The target is a type II toxin-antitoxin system VapC family toxin from Actinomycetota.

Target sequence: MSLLLDTATLIWATADPSRLSPAAAAALDGADDLFVSAASAWEVATKHRLGRLPTVGRLIERWDTELERFDLGQLDIAHRHTIRAGAIDVPHHDPFDRIIAAQAEIEDMTLVANDRAFDLFPVRRLW

Starting nanobody, numbered sequentially along the chain: DVQLVESGGGLVQPGGSLRLSCAASESPSRFYIDAWYRQGPGEQRELVAVIYGRGNTEYADSVKGRFTISRDNAKNMVYLLMSNLRPEDTAVYYCNRNGKEPWGQGTQVTVSS

Predicted starting complex, target first:
């Protein structure tokens, strides 16, 4: 089973895994492949620059190393992902979330996310 | 909350060996980071060795080649095997998960002739 982490899940898993639900933690432990979207890299870097997420500096500075330490794959954003993200007709406007949801749909991955707003999208959500 | 209890400290001669144990109340997960730290008199607590949830390890330069961190998931134990001990390794040793409070009592290691 291939799982895609939303940005909050990535932050919690790498900084404070006690905040993961028991079901999310079990799924992440048992999954064959775990992925993080390039959209999450963009979101983390953006929010850190804006004074949100002060504790993610190491993650940003050492992105490749940190993801490797936890055996997390990097999922690139392709044109088909961004076109789909722009086209999905749901009342959720956060571009990071829309890209992540589109990638989960297109790549047939289950999205690990606490945020129920993802239920608006045609994706499977686990939490 | 995860409870971590250190044991196995003692007095050893230079060049000797000692194995520290850390009993955890919960099994590790992929994202849990277990580590040994040490604190000498009047010093700040310093990282000694790390074991990640997937089993990969990292060491401070001062202990590379002499110390080995390991984990027994069936027993919820983390170990630090210390070999070729030197007087400068004298410290209270602490185990910790993810760098979080509260810290345990630690276990004293004293290396002297």
């Amino acid at each position: 089973m291939s799982l895609l982490l939303d940005t909050a899940t990535l932050i919690w898993a790498t900084a404070d895994p006690s905040r993961l639900s028991p079901a999310a933690a079990a799924a992440l432990d048992g999954a064959d492949d775990l992925f993080v979207s390039a959209a999450s890299a963009w979101e983390v870097a953006t929010k850190h620059r804006l004074g949100r997420l002060p504790t993610v500096g190491r993650l940003i500075e050492r992105w490749d190393t940190e993801l490797e330490r936890f055996d997390l794959g990097q999922l690139d954003i392709a044109h088909r992902h961004t076109i789909r993200a722009g086209a999905i007709d749901v009342p959720h406007h956060d571009p990071f979330d829309r890209i992540i949801a589109a990638q989960a749909e297109i790549e047939d991955m289950t999205l690990v996310a606490n945020d129920r707003a993802f239920d608006l999208f045609p994706v499977r959500r686990l939490w | 909350d995860v409870q971590l209890v250190e044991s196995g400290g003692g007095l050893v001669q230079p060049g000797g060996s000692l194995r520290l144990s850390c009993a955890a109340s919960e099994s590790p997960s992929r994202f849990y980071i277990d580590a040994w730290y040490r604190q000498g008199p009047g010093e700040q607590r310093e990282l000694v060795a790390v074991i990640y949830g997937r089993g990969n390890t990292e060491y401070a330069d001062s202990v590379k080649g002499r110390f080995t961190i390991s984990r027994d998931n069936a027993k919820n134990m983390v170990y630090l095997l210390m070999s070729n001990l030197r007087p400068e390794d004298t410290a209270v040793y602490y185990c910790n998960r993810n760098g979080k409070e509260p810290w345990g009592q630690g276990t004293q290691v004293t290396v002297s002739s």

All structures and binding effects described here were computed, and none is an experimental finding.

The first candidate changed Asn98→Asp in the binder's CDR3, and its predicted affinity trailed that of the starting design. Asn98 had rested against the target's Pro17, while the variant could not be placed reliably. Aspartate keeps the shape of asparagine but adds a charge, which may be poorly tolerated beside a nonpolar ring.

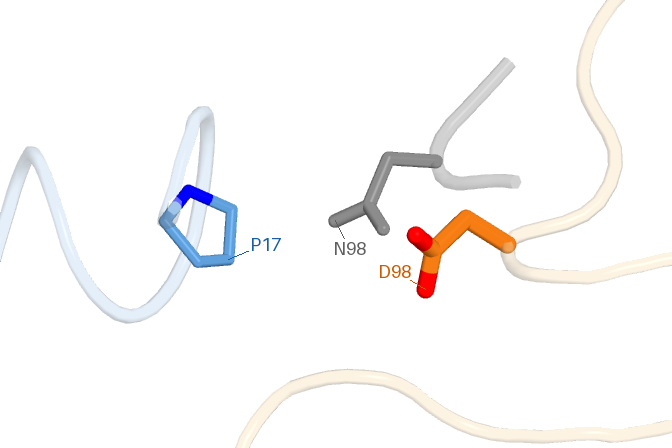
Asn98→Asp beside the target's Pro17, with the old side chain in gray, the new one in orange and target residues in blue. Dashes in these pictures mark polar contacts in a single prediction; the text counts only contacts that most of the models share.

Tyr52→Glu, in CDR2, was predicted to be unfavorable. The tyrosine had both hydrogen-bonded to the target's Arg69 and lain against it. A glutamate might seem a natural partner for arginine, but no dependable binding geometry emerged. The binder's Glu58 already paired with Arg69, so a second acid may have had little to add.

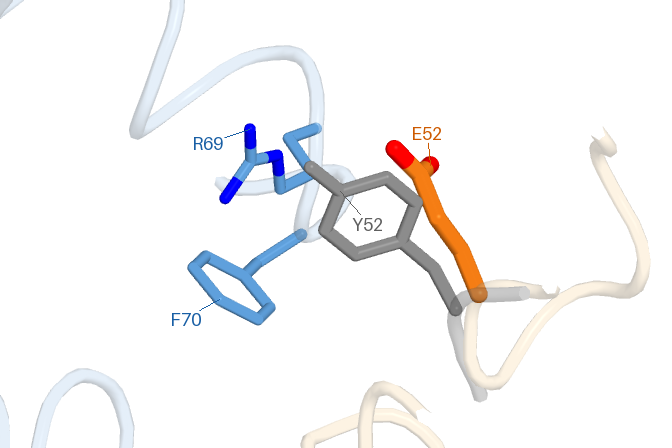
Tyr52→Glu with the target's Arg69 and Phe70.

With Phe31→Asn in CDR1, there was reason to expect weaker binding. Phe31 had nestled among the target's Ala13, Pro17, Leu28, Phe70 and Leu72, an entirely nonpolar group. The variant's position was uncertain, and a small polar amide probably could not stand in for the ring there.

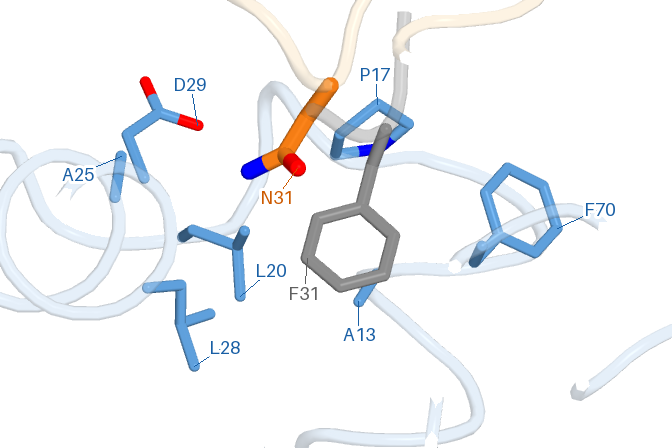
Phe31→Asn, laid onto the earlier design's pose, with target residues including Ala13, Pro17, Leu28 and Phe70.

The affinity predicted for Phe31→Tyr also trailed that of the working design, still the starting sequence. The ring was kept, yet the fit in the target's nonpolar pocket could no longer be modelled with confidence. The added hydroxyl presumably lacked either room or a hydrogen-bonding partner.

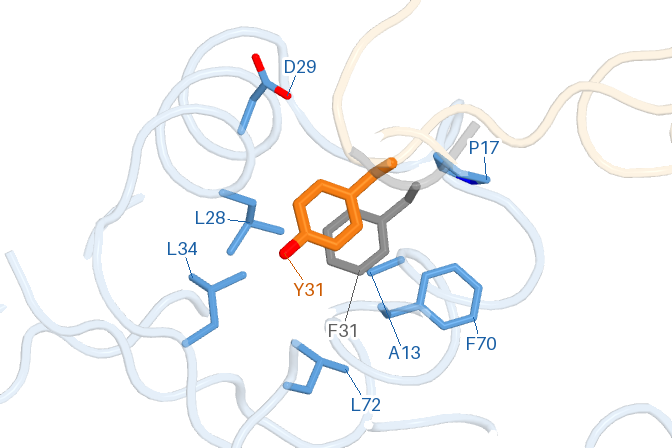
Phe31→Tyr with target residues including Ala13, Pro17, Leu28, Phe70 and Leu72.

Ile33→Thr, in CDR1, had essentially no predicted effect and was not kept. Isoleucine had leaned on the target's Phe70, which the smaller threonine only grazed. That contact apparently contributed little.

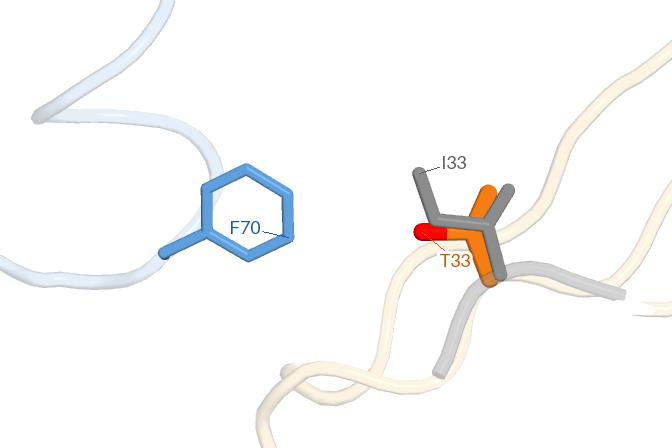
Ile33→Thr beside the target's Phe70.

Glu58→Asp, in CDR2, was expected to weaken binding. Glu58 had formed a salt bridge with the target's Arg69, whereas the variant had no well-defined placement. Aspartate carries the same charge on a side chain one carbon shorter, which suggests that reach mattered as well as charge.

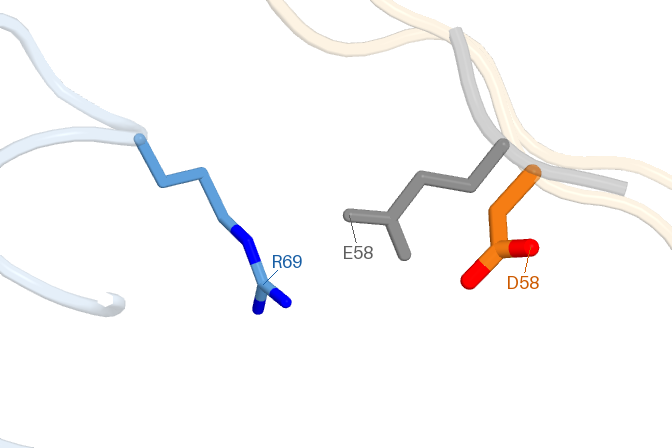
Glu58→Asp with the target's Arg69.

Arg30→Lys, in CDR1, gave a computed affinity below that of the working design. Arg30 had hydrogen-bonded to the target's backbone at Leu28, Ala31 and Phe70, made a backbone hydrogen bond with Asp29 and touched Leu34. No trustworthy arrangement was found with lysine. Arginine's flat guanidinium group can donate hydrogen bonds across a wide span, which lysine's single amino group probably could not reproduce.

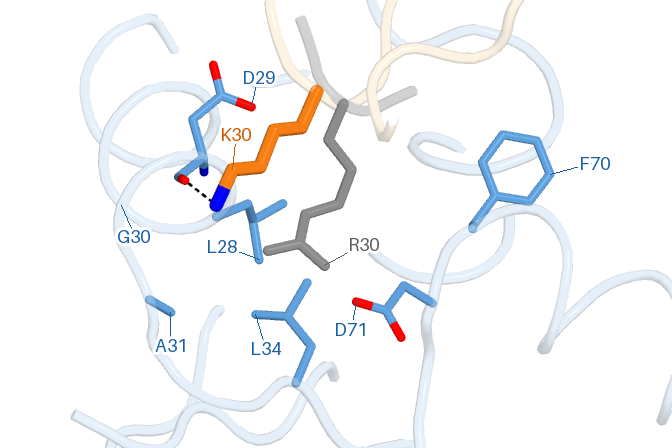
Arg30→Lys with target residues including Leu28, Asp29, Ala31, Leu34 and Phe70.

Phe31→Leu came out as unfavorable in the prediction. Leucine is nonpolar, like the pocket around the target's Leu28 and Phe70, but this variant did not settle into a clear position either. Hydrophobicity alone seemed insufficient, and the size and flatness of the phenyl ring probably counted too.

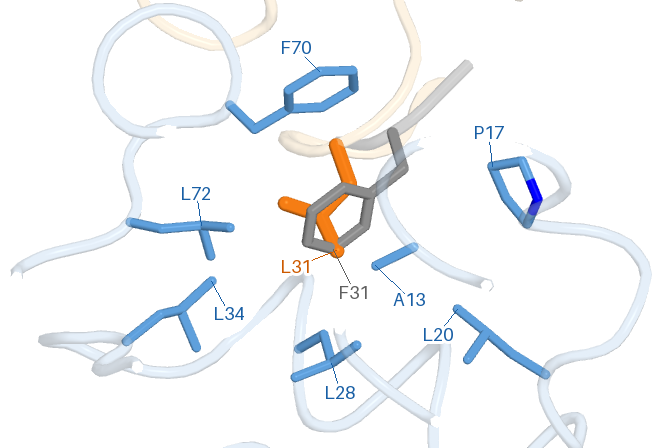
Phe31→Leu with target residues including Ala13, Pro17, Leu28, Phe70 and Leu72.

For Ser29→Thr, in CDR1, binding was expected to be neither stronger nor weaker, and the working design stayed as it was. Ser29 had only brushed the target's Asp29. The variant's placement was too uncertain to show what the extra methyl group did.

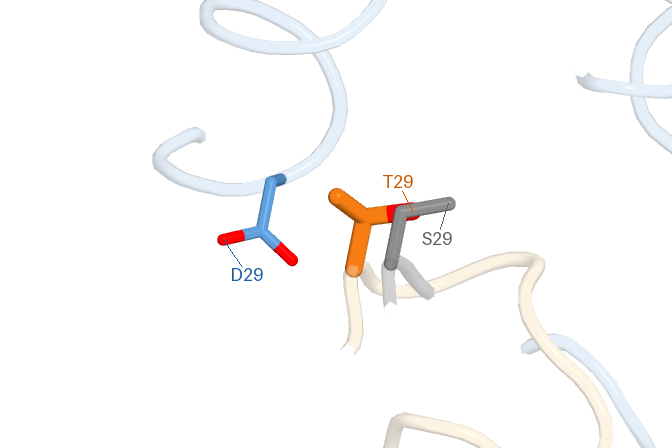
The binder's Ser29→Thr beside the target's Asp29.

The modelled affinity with Arg54→Gly, in CDR2, fell short of the working design's. Arg54 had formed a salt bridge with Asp71, on a target loop, and the variant could not be positioned with any assurance. Glycine removes the charged side chain and loosens the backbone, either of which could have contributed.

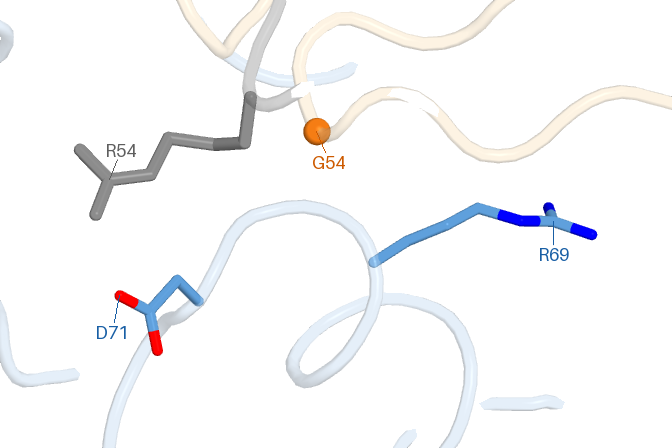
Arg54→Gly with the target's Arg69 and Asp71.

Ile33→Tyr was predicted to be favorable, and this candidate became the working design. The tyrosine gave up isoleucine's contact with the target's Phe70 and made no lasting one of its own. The gains appeared elsewhere in CDR1: Ser29 settled against the target's Asp29, while Arg30 and Tyr32 gained hydrogen bonds to the target's backbone at Asp71 and Ser18, respectively. The larger residue may have helped indirectly, by adjusting how the loop sat.

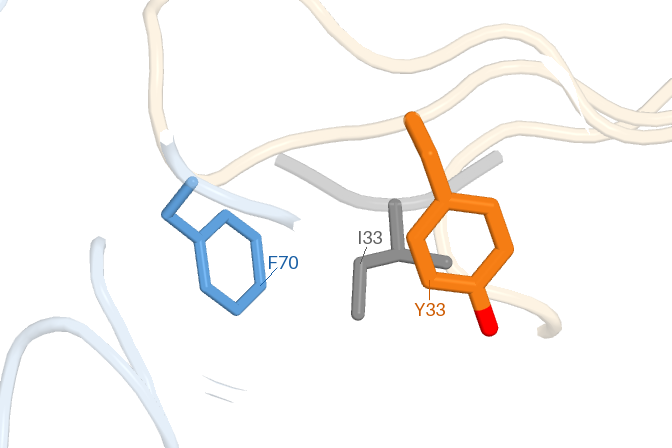
Ile33→Tyr beside the target's Phe70.

Tyr32→Trp, made in CDR1 of this new working design, was expected to make binding weaker. Tyr32 had lain against the target's Pro17 and hydrogen-bonded to the backbone of Ser18. Tryptophan touched both residues but lacked that bond, and the binder's Ser29 lost its contact with the target's Asp29. Extra ring surface apparently did not make up for these losses.

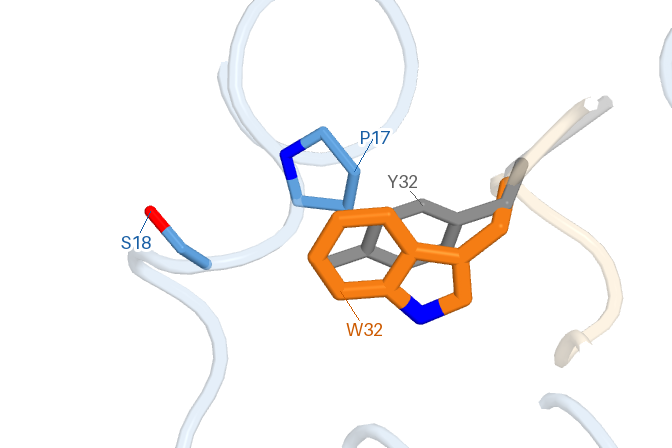
Tyr32→Trp with the target's Pro17 and Ser18.

The affinity computed for Tyr32→Phe likewise trailed that of the working design. Phenylalanine stayed against the target's Pro17 but could not bond to Ser18. Since it differs from tyrosine only by the hydroxyl, this comparison pointed to that hydrogen bond as worth keeping.

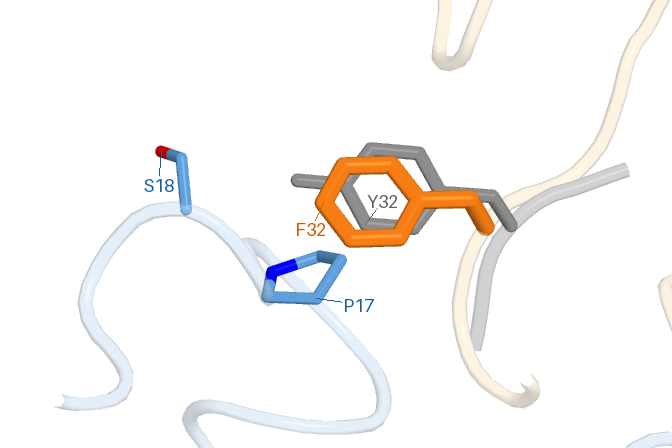
Tyr32→Phe with the target's Pro17 and Ser18.

Tyr52→Ile was strongly unfavorable in the prediction. In the working design, Tyr52 hydrogen-bonded to the target's Arg69 and lay against both Arg69 and Phe70. The isoleucine variant yielded no credible bound arrangement. Its branched side chain cannot form hydrogen bonds and may also have fitted poorly against this part of the target's helix.

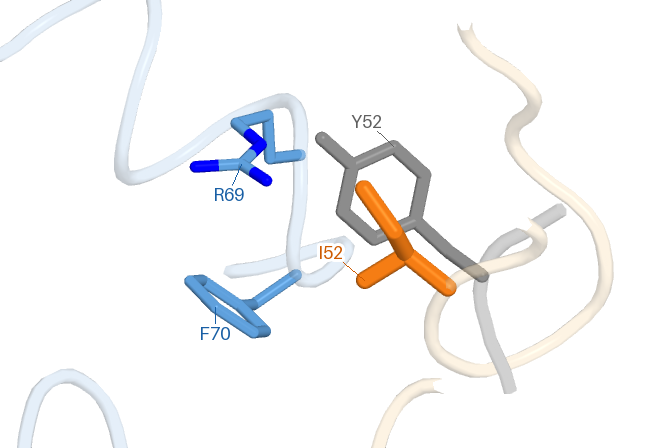
Tyr52→Ile with the target's Arg69 and Phe70.

With Arg54→Asn, there was reason to expect much weaker binding. Arg54 had pressed against the target's Asp71 as well as pairing with its charge, and the variant's placement was unresolved. Asparagine is polar but short and neutral. Together with the glycine result, this suggested a need for a long, positively charged side chain.

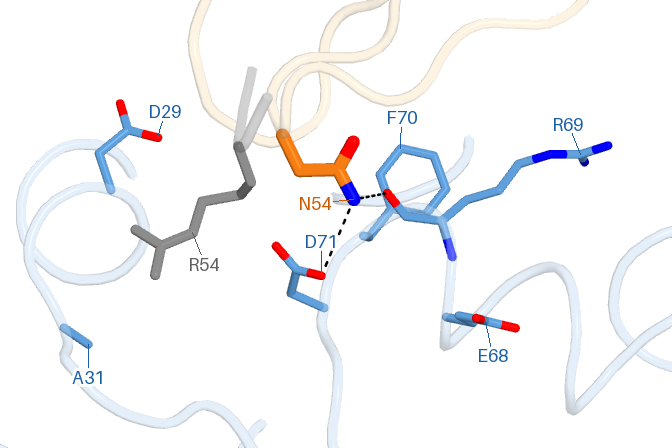
Arg54→Asn with target residues including Glu68, Arg69, Phe70 and Asp71.

Phe31→Gln gave a predicted affinity far below that of the working design. Phe31 by then touched the target's Leu34 as well as the rest of its pocket, while the glutamine variant found no convincing position. As with the other replacements here, the likely explanation was that the pocket suited a flat, wholly nonpolar ring.

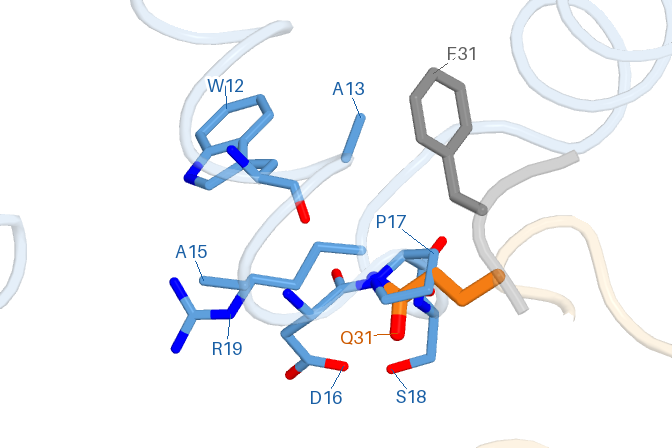
Phe31→Gln, laid onto the earlier design's pose, with target residues including Trp12, Ala13, Asp16 and Pro17.

Ser29→Thr, now made alongside Tyr33, was computed to be favorable and was carried forward. Serine and threonine both rested against the target's Asp29, so the contacts did not explain the gain. The same change had been neutral in the starting sequence, where this residue scarcely reached the target. A change can therefore be worth revisiting once its surroundings have shifted.

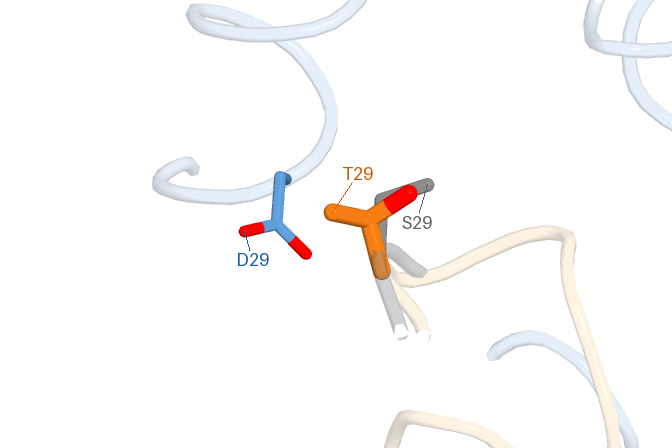
The binder's Ser29→Thr, in the design carrying Tyr33, beside the target's Asp29.

Tyr52→Ser was expected to strengthen binding, and it joined the working design. Tyrosine had hydrogen-bonded to the target's Arg69 and touched both it and Phe70. Serine stayed against Arg69 and bonded to its backbone. Meanwhile, the binder's Tyr33 came to lie on Arg69 and Phe70, and Phe31 regained contact with Leu34, although Arg30 lost a salt bridge with Asp71. The small serine may have made room for Tyr33 while still supplying a neutral hydroxyl, which neither glutamate nor isoleucine offered.

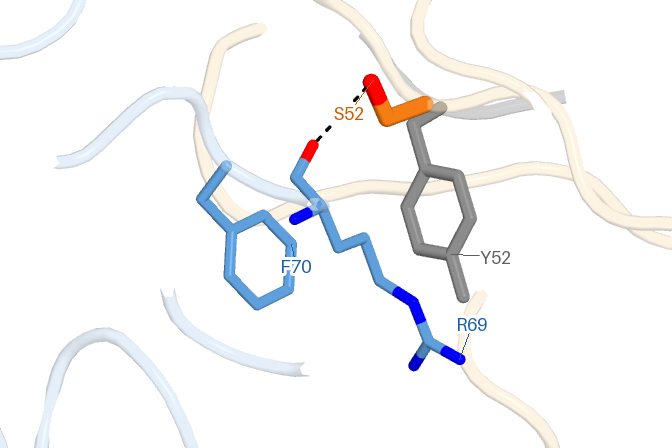
Tyr52→Ser with the target's Arg69 and Phe70.

The best design overall combined Ser29→Thr, Ile33→Tyr and Tyr52→Ser. It was predicted to bind far better than the starting nanobody, with moderate confidence in the modelled interface.

Final sequence: DVQLVESGGGLVQPGGSLRLSCAASESPTRFYYDAWYRQGPGEQRELVAVISGRGNTEYADSVKGRFTISRDNAKNMVYLLMSNLRPEDTAVYYCNRNGKEPWGQGTQVTVSS

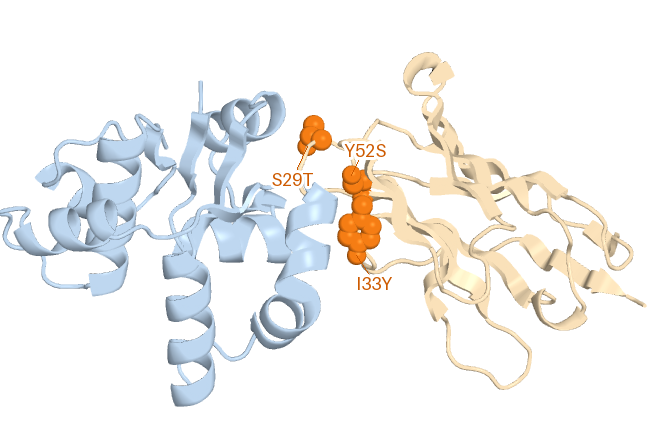
The whole final complex, with the target in pale blue, the binder in pale orange and the side chains that differ from the start as orange spheres.

The predictions favored a binder that gripped this target through CDR1 and CDR2. In CDR1, they favored phenylalanine at position 31 to fill the pocket formed by the target's Ala13, Pro17, Leu28, Leu34, Phe70 and Leu72. Arginine at 30 bonded to the target's backbone beside that pocket, and tyrosine at 32 supplied a ring for Pro17 and a hydroxyl for the backbone of Ser18. Threonine at 29, against the target's Asp29, helped once Tyr33 was present.

Around the target's Arg69 and Phe70, the preferred combination was tyrosine at binder position 33 with a small hydroxyl-bearing serine at 52. Long charged side chains suited the nearby target charges: arginine at 54 for Asp71, and glutamate at 58, which in the final design paired with both Arg62 and Arg69. The binder's Asn56 also bonded to the backbone of Glu68 and Arg69, though its importance was never tested.

The predictions argued against smaller or more polar residues at binder position 31, against removing the hydroxyl at 32, and against shortening or neutralizing the charged side chains that were tested. They also disfavored glutamate or isoleucine at 52 and aspartate at 98. Even changes usually called conservative, such as arginine to lysine, glutamate to aspartate and phenylalanine to tyrosine, were predicted to cost affinity, which suggested that exact shape and reach mattered here as well as chemical class.